The target was the allophycocyanin alpha chain: SIVTKSIVNADAEARYLSPGELDRIKAFVTGGAARLRIAETLTGSRETIVKQAGDRLFQKRPDIVSPGGNAYGEEMTATCLRDMDYYLRLVTYGVVSGDVTPIEEIGLVGVREMYRSLGTPIEAVAQSVREMKEVASGLMSSDDAAEASAYFDFVIGKMS

The starting binder was a nanobody, numbered sequentially along its chain: QVQLQESGGGLVQPGGSLRLSCAASGYSISDYFMNWVRQAPGEGREWVSGIDGGSGATYYADSVKGRFTIARDNVKNTLYLLMDSLKSDDTAVYYCARIPHPGRFWLRFDYWGQGTQVTVSS

All structures were modelled, and all binding outcomes were predicted from them rather than measured.

## Design 1: positions 52, 104 and 106

Changing the binder's aspartate 52 to methionine, arginine 104 to methionine and tryptophan 106 to alanine gave a design that scored far above the start and became the parent for further changes. In the CDR3 loop, Ala106 kept tryptophan's backbone hydrogen bond to target Asp83 and also nestled against Tyr86 and Tyr87, suggesting that a small side chain let the loop settle closer. Formerly idle, position 104 met target Asn70, and position 52 grazed Leu118. No change could be credited alone.

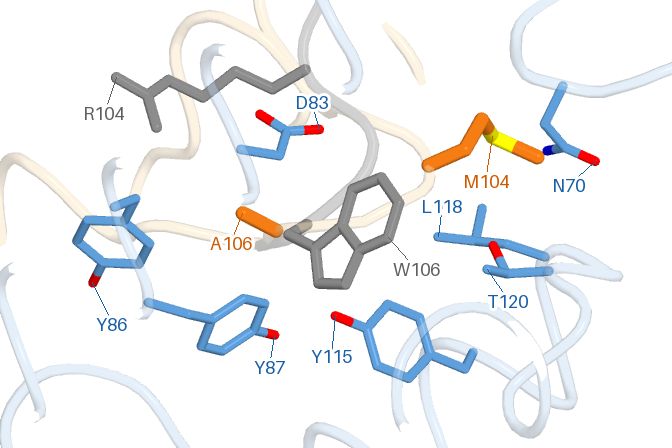
Tryptophan 106 to alanine and arginine 104 to methionine near target Asn70, Asp83 and Tyr87, with old side chains gray, new ones orange and target residues blue. Only one of the repeated predictions is pictured each time, with dashes for its possible hydrogen bonds; a bond that most other predictions lack is treated as absent in the text.

## Design 2: positions 104 and 105

With methionine 104 changed to tyrosine and phenylalanine 105 to tryptophan, the design came out far behind in the prediction. Tyr104 traded target Asn70 for Thr79. Trp105 stayed in the pocket lined by target Leu57, Cys80 and Val125, reaching Ile64 and hydrogen bonding to Ser128, but lost the backbone bond to Tyr87. The larger rings may have strained the loop's fit.

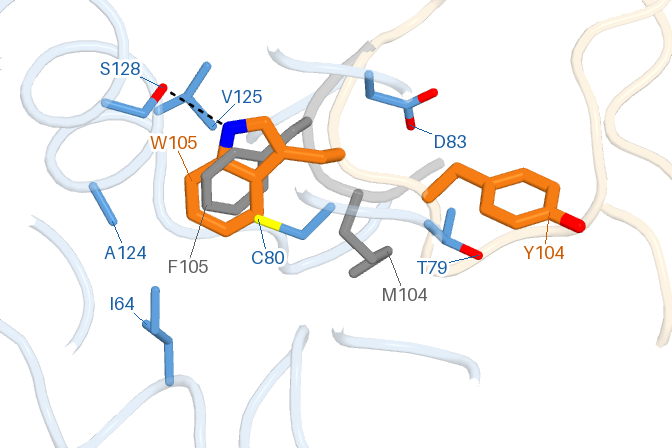
Phenylalanine 105 to tryptophan and methionine 104 to tyrosine, with target Ile64, Thr79 and Ser128.

## Design 3: position 104

Methionine 104 to tyrosine alone scored below the parent. The ring lay against target Thr79 and Arg82 instead of Asn70, the binder shifted, and its Asp62 lost a salt bridge to target Arg116. Tyrosine therefore probably explained part of the previous loss.

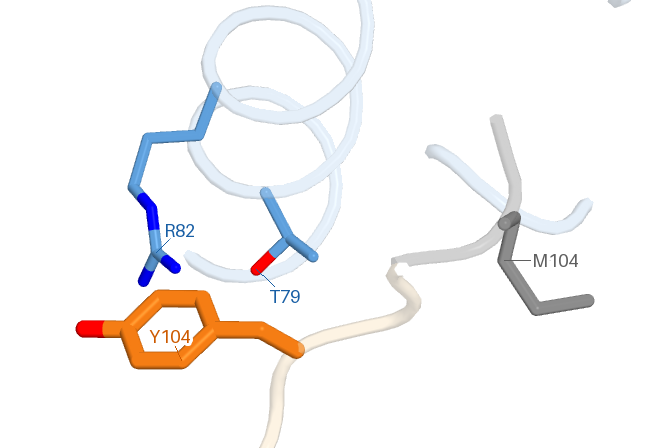
Methionine 104 to tyrosine beside target Thr79 and Arg82, with the old binder laid onto the new pose.

## Design 4: positions 102 and 104

Proline 102 to isoleucine with methionine 104 to phenylalanine scored level with the parent, which was retained. Neither residue at 102 made steady contact. Phe104 kept target Asn70 and spread across Ala71, Met76, Thr79 and Cys80, but losses elsewhere, including binder His101's backbone bond to target Arg82, may have offset this.

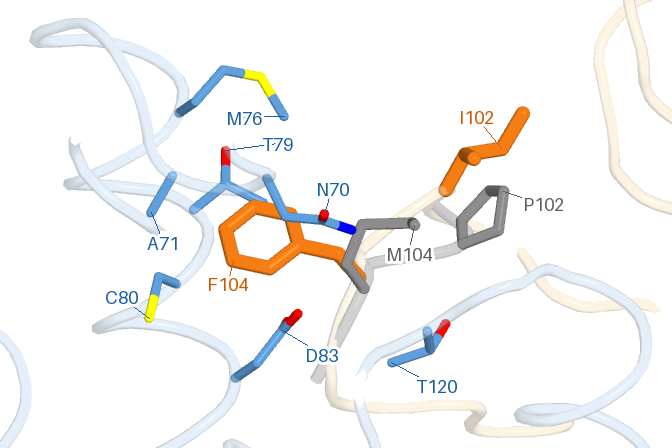
Methionine 104 to phenylalanine and proline 102 to isoleucine, with target Asn70, Met76 and Thr79.

## Design 5: positions 52 and 101

The prediction hardly moved for methionine 52 to leucine with histidine 101 to asparagine, and neither was kept. Leu52 gave up only a marginal touch on target Leu118. Asn101 preserved the backbone hydrogen bond to target Arg82, which evidently did not require histidine.

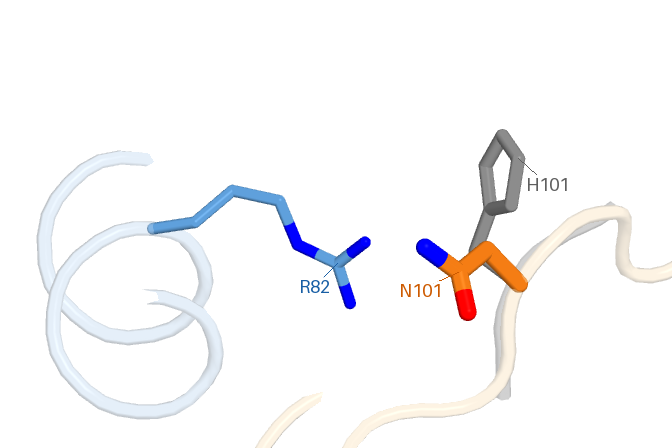
Histidine 101 to asparagine beside target Arg82.

## Design 6: positions 59 and 103

Tyrosine 59 to isoleucine and glycine 103 to tyrosine together came out slightly ahead and were carried forward. In CDR2, Ile59 kept target Ser117 and exchanged Leu118 for Met114, a plausible partner for a branched hydrocarbon. Tyr103 leaned on target Leu118, whereas glycine had only brushed Thr79, Arg82 and Asp83.

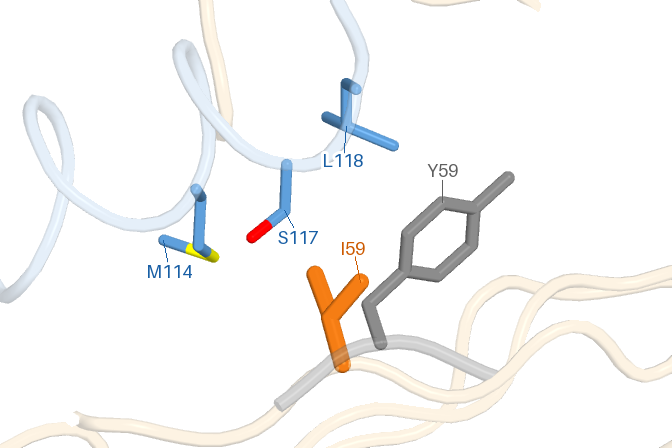
Tyrosine 59 to isoleucine, with target Met114, Ser117 and Leu118.

## Design 7: position 59

Returning isoleucine 59 to tyrosine put the design far below its parent. Tyr59 moved from target Met114 back to Leu118, while binder Met52 lost Leu118 and binder Pro102 lost target Thr79 and Arg82. With the binder's Tyr103 already beside that leucine, another ring may have crowded the site.

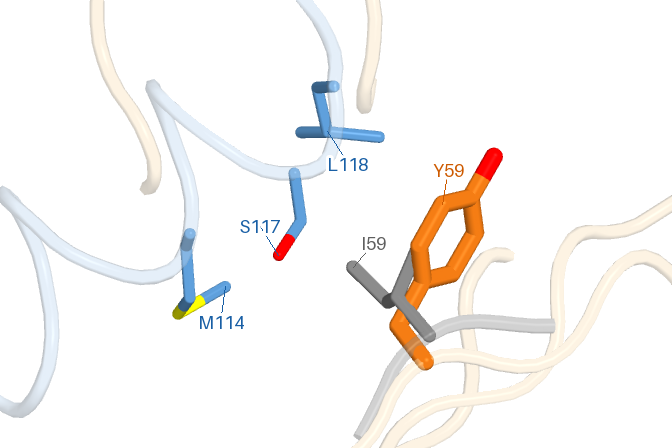
Isoleucine 59 to tyrosine, with target Met114, Ser117 and Leu118.

## Design 8: positions 59 and 102

Pairing isoleucine 59 to tyrosine with proline 102 to methionine also left the design far behind. Tyr59 again gave up target Met114, and Met102 lacked proline's contacts with target Thr79 and Arg82. The flexible methionine offered no apparent compensation for losing isoleucine.

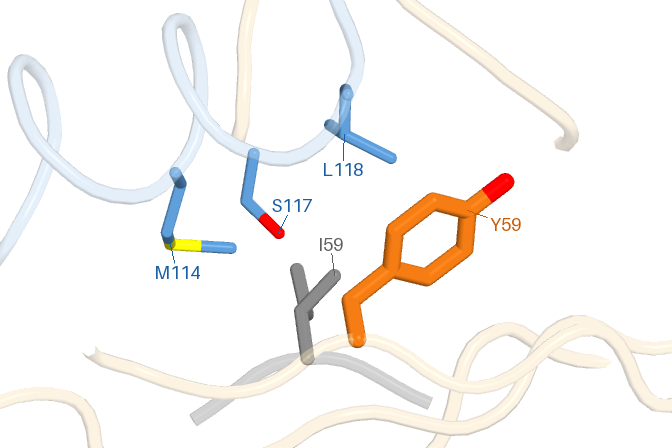
Isoleucine 59 to tyrosine beside target Met114, Ser117 and Leu118.

## Design 9: positions 103 and 107

Tyrosine 103 to glycine with leucine 107 to phenylalanine scored slightly above the parent and replaced it. Gly103 relinquished target Leu118. Phe107 occupied the same patch as leucine, formed by target Met114, Tyr115 and Leu118. Its broad ring may have covered this hydrophobic surface better, although the changes were not tested separately.

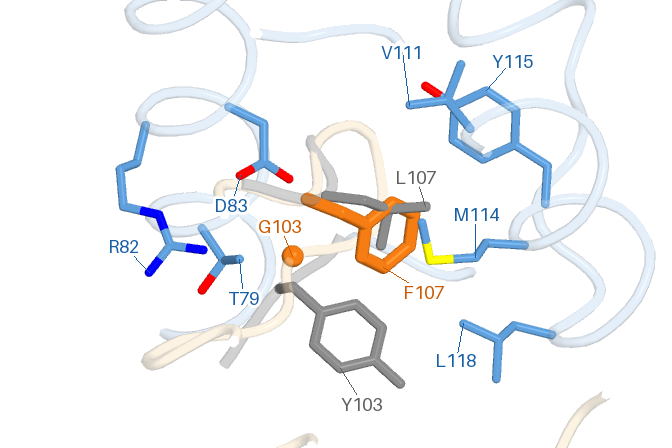
Leucine 107 to phenylalanine and tyrosine 103 to glycine, with target Thr79, Met114, Tyr115 and Leu118.

## Design 10: positions 107 and 109

Changing phenylalanine 107 to tyrosine and phenylalanine 109 to tryptophan produced a near tie, so the parent stood. Tyr107 held the same patch and added a backbone bond to target Tyr115. Trp109 stayed against target Val109, hydrogen bonded to its backbone and reached Met114. Binder Met104 and Phe105 lost backbone bonds, perhaps cancelling these gains.

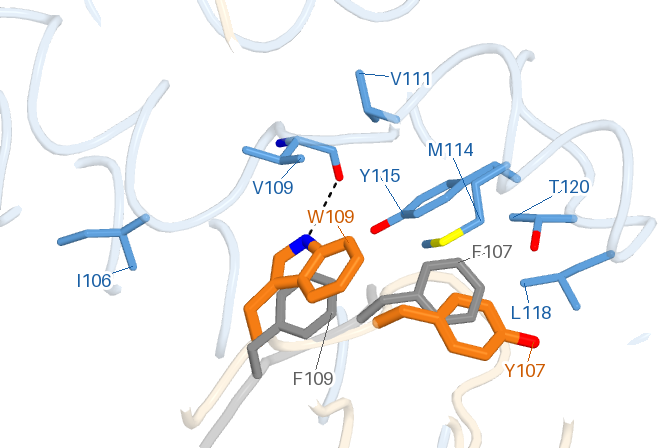
Phenylalanine 107 to tyrosine and phenylalanine 109 to tryptophan, with target Val109, Met114 and Tyr115.

## Design 11: positions 28 and 101

Serine 28 to threonine with histidine 101 to aspartate came out slightly ahead, giving a new parent. Position 28 made no steady contact in either form. Asp101 retained the backbone bond to target Arg82 and added packing and a salt bridge there, making charge pairing the likelier source of the gain.

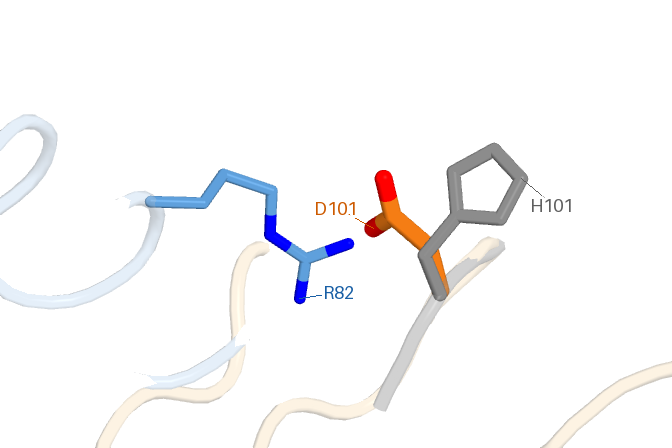
Histidine 101 to aspartate beside target Arg82.

## Design 12: positions 52 and 104

Methionine 52 to lysine with methionine 104 to phenylalanine roughly matched the parent and was not adopted. Lys52 only grazed target Leu118, where methionine had rested. Phe104 exchanged target Thr79 for Thr120 and Pro121, while its neighbour Phe105 lost target Leu57 and Cys80 but met Met84 and Tyr87. Contacts seemed redistributed rather than improved.

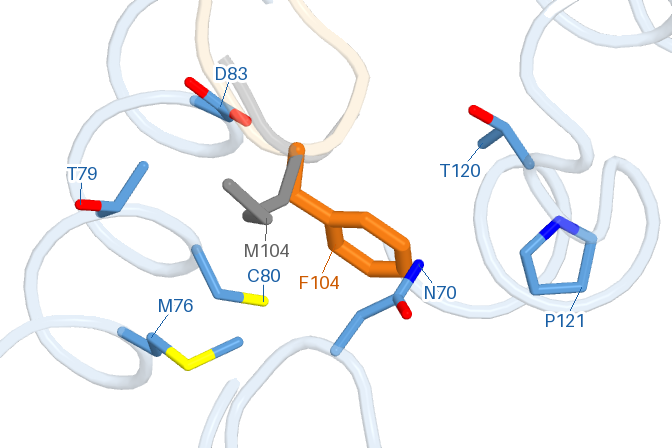
Methionine 104 to phenylalanine, with target Asn70, Thr120 and Pro121.

## Design 13: positions 52 and 104

With methionine 52 changed to phenylalanine and methionine 104 to asparagine, the design scored about even, leaving the parent in place. Phe52 maintained contact with target Leu118. Asn104 stayed against target Thr79 and Cys80 and hydrogen bonded to the backbone of Asn70 and Met76, suggesting that this site also accepted polar groups.

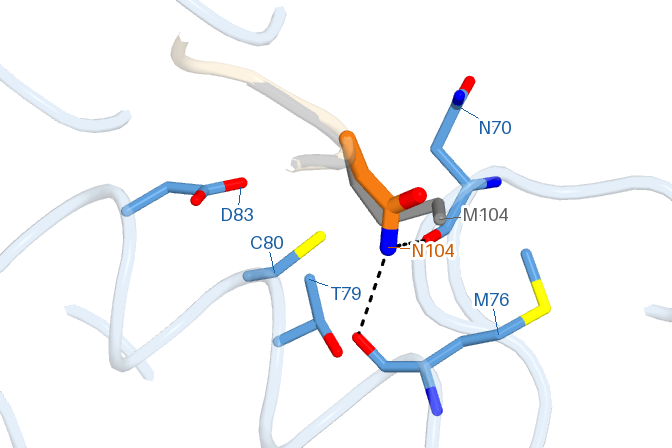
Methionine 104 to asparagine, with target Asn70, Met76, Thr79 and Cys80.

## Design 14: position 104

Methionine 104 to arginine, the starting residue, scored slightly above the parent and was kept. Arg104 preserved methionine's contacts, adding target Met76 and a backbone bond to Asn70. Its long aliphatic stem probably packed much as methionine had. Arginine had made no steady contact in the starting binder, so its value seemed to depend on the surrounding loop.

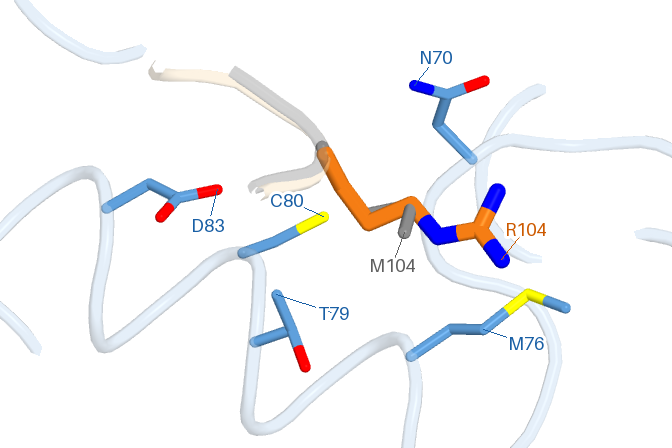
Methionine 104 to arginine, with target Asn70, Met76 and Asp83.

## Design 15: positions 28 and 107

Threonine 28 to serine with phenylalanine 107 to proline fell far behind in the prediction. Position 28 still lacked steady contact. Pro107 kept target Met114 and Tyr115 and met Val111, but lost Leu118 and the backbone bond to Tyr115. Proline, compact and without an amide hydrogen, was the probable cause.

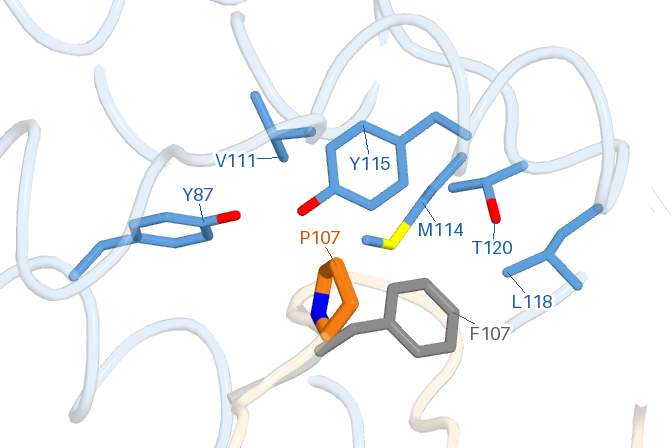
Phenylalanine 107 to proline, with target Val111, Met114, Tyr115 and Leu118.

## Design 16: positions 101, 106 and 107

Aspartate 101 to leucine, alanine 106 to valine and phenylalanine 107 to tyrosine together scored below the parent. Val106 and Tyr107 reproduced their predecessors' contacts, whereas Leu101 lost all hold on target Arg82. The missing salt bridge offered the simplest explanation, though valine's bulk could have contributed.

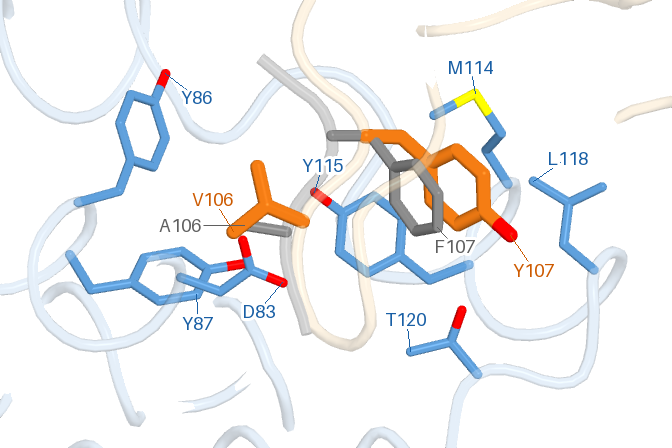
Phenylalanine 107 to tyrosine and alanine 106 to valine, with target Asp83, Tyr87 and Tyr115.

## Design 17: positions 59, 105 and 106

Combining isoleucine 59 to tyrosine, phenylalanine 105 to methionine and alanine 106 to isoleucine left the design far behind the parent. Tyr59 lost target Ser117, Met105 no longer reached target Leu57 or Ser128, and Ile106 lost the backbone bond to target Asp83. An underfilled pocket and a crowded loop were plausible causes, but Tyr59 alone had been costly before.

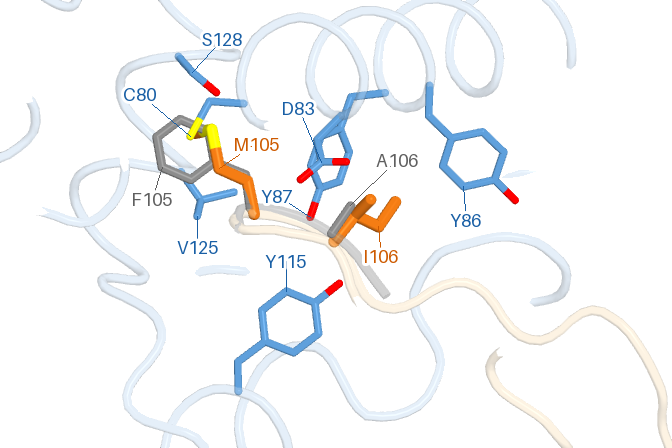
Phenylalanine 105 to methionine and alanine 106 to isoleucine, with target Asp83, Tyr87, Val125 and Ser128.

## What the predictions favored

Design 14 was the best overall, scoring far above the start with a confidently modelled interface. It differed from the start by Met52, Ile59, Asp101, Ala106, Phe107 and Thr28.

Its sequence was: QVQLQESGGGLVQPGGSLRLSCAASGYTISDYFMNWVRQAPGEGREWVSGIMGGSGATIYADSVKGRFTIARDNVKNTLYLLMDSLKSDDTAVYYCARIPDPGRFAFRFDYWGQGTQVTVSS

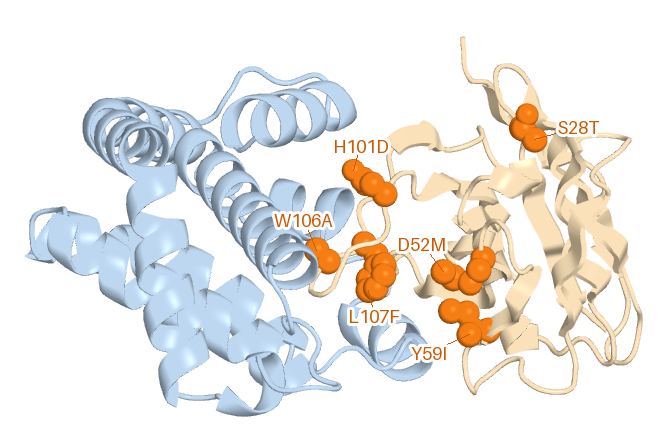
The final complex, with the target pale blue, the binder pale orange and side chains that differ from the start as orange spheres.

The predictions favored a CDR3 held by backbone hydrogen bonds around target Asp83. Within that loop, they preferred phenylalanine at 105 for the target's Leu57 and Val125 pocket, a small residue at 106 against Tyr86 and Tyr87, and an aromatic ring at 107 over Met114, Tyr115 and Leu118. Aspartate at 101 complemented target Arg82. These preferences were inferred from combined changes.

Single changes supported isoleucine over tyrosine at binder position 59, and a slight preference for arginine at the fairly tolerant position 104. Binder Val37, Arg45, Phe109 and Trp112 completed the interface around target Val109, with binder Trp47 against target Glu113 and Met114.

The predictions disfavored tyrosine at 59 or 104, along with designs that put proline at 107, replaced Phe105, enlarged Ala106 or exchanged Asp101 for leucine. Additional contacts often brought no predicted advantage when others were lost nearby.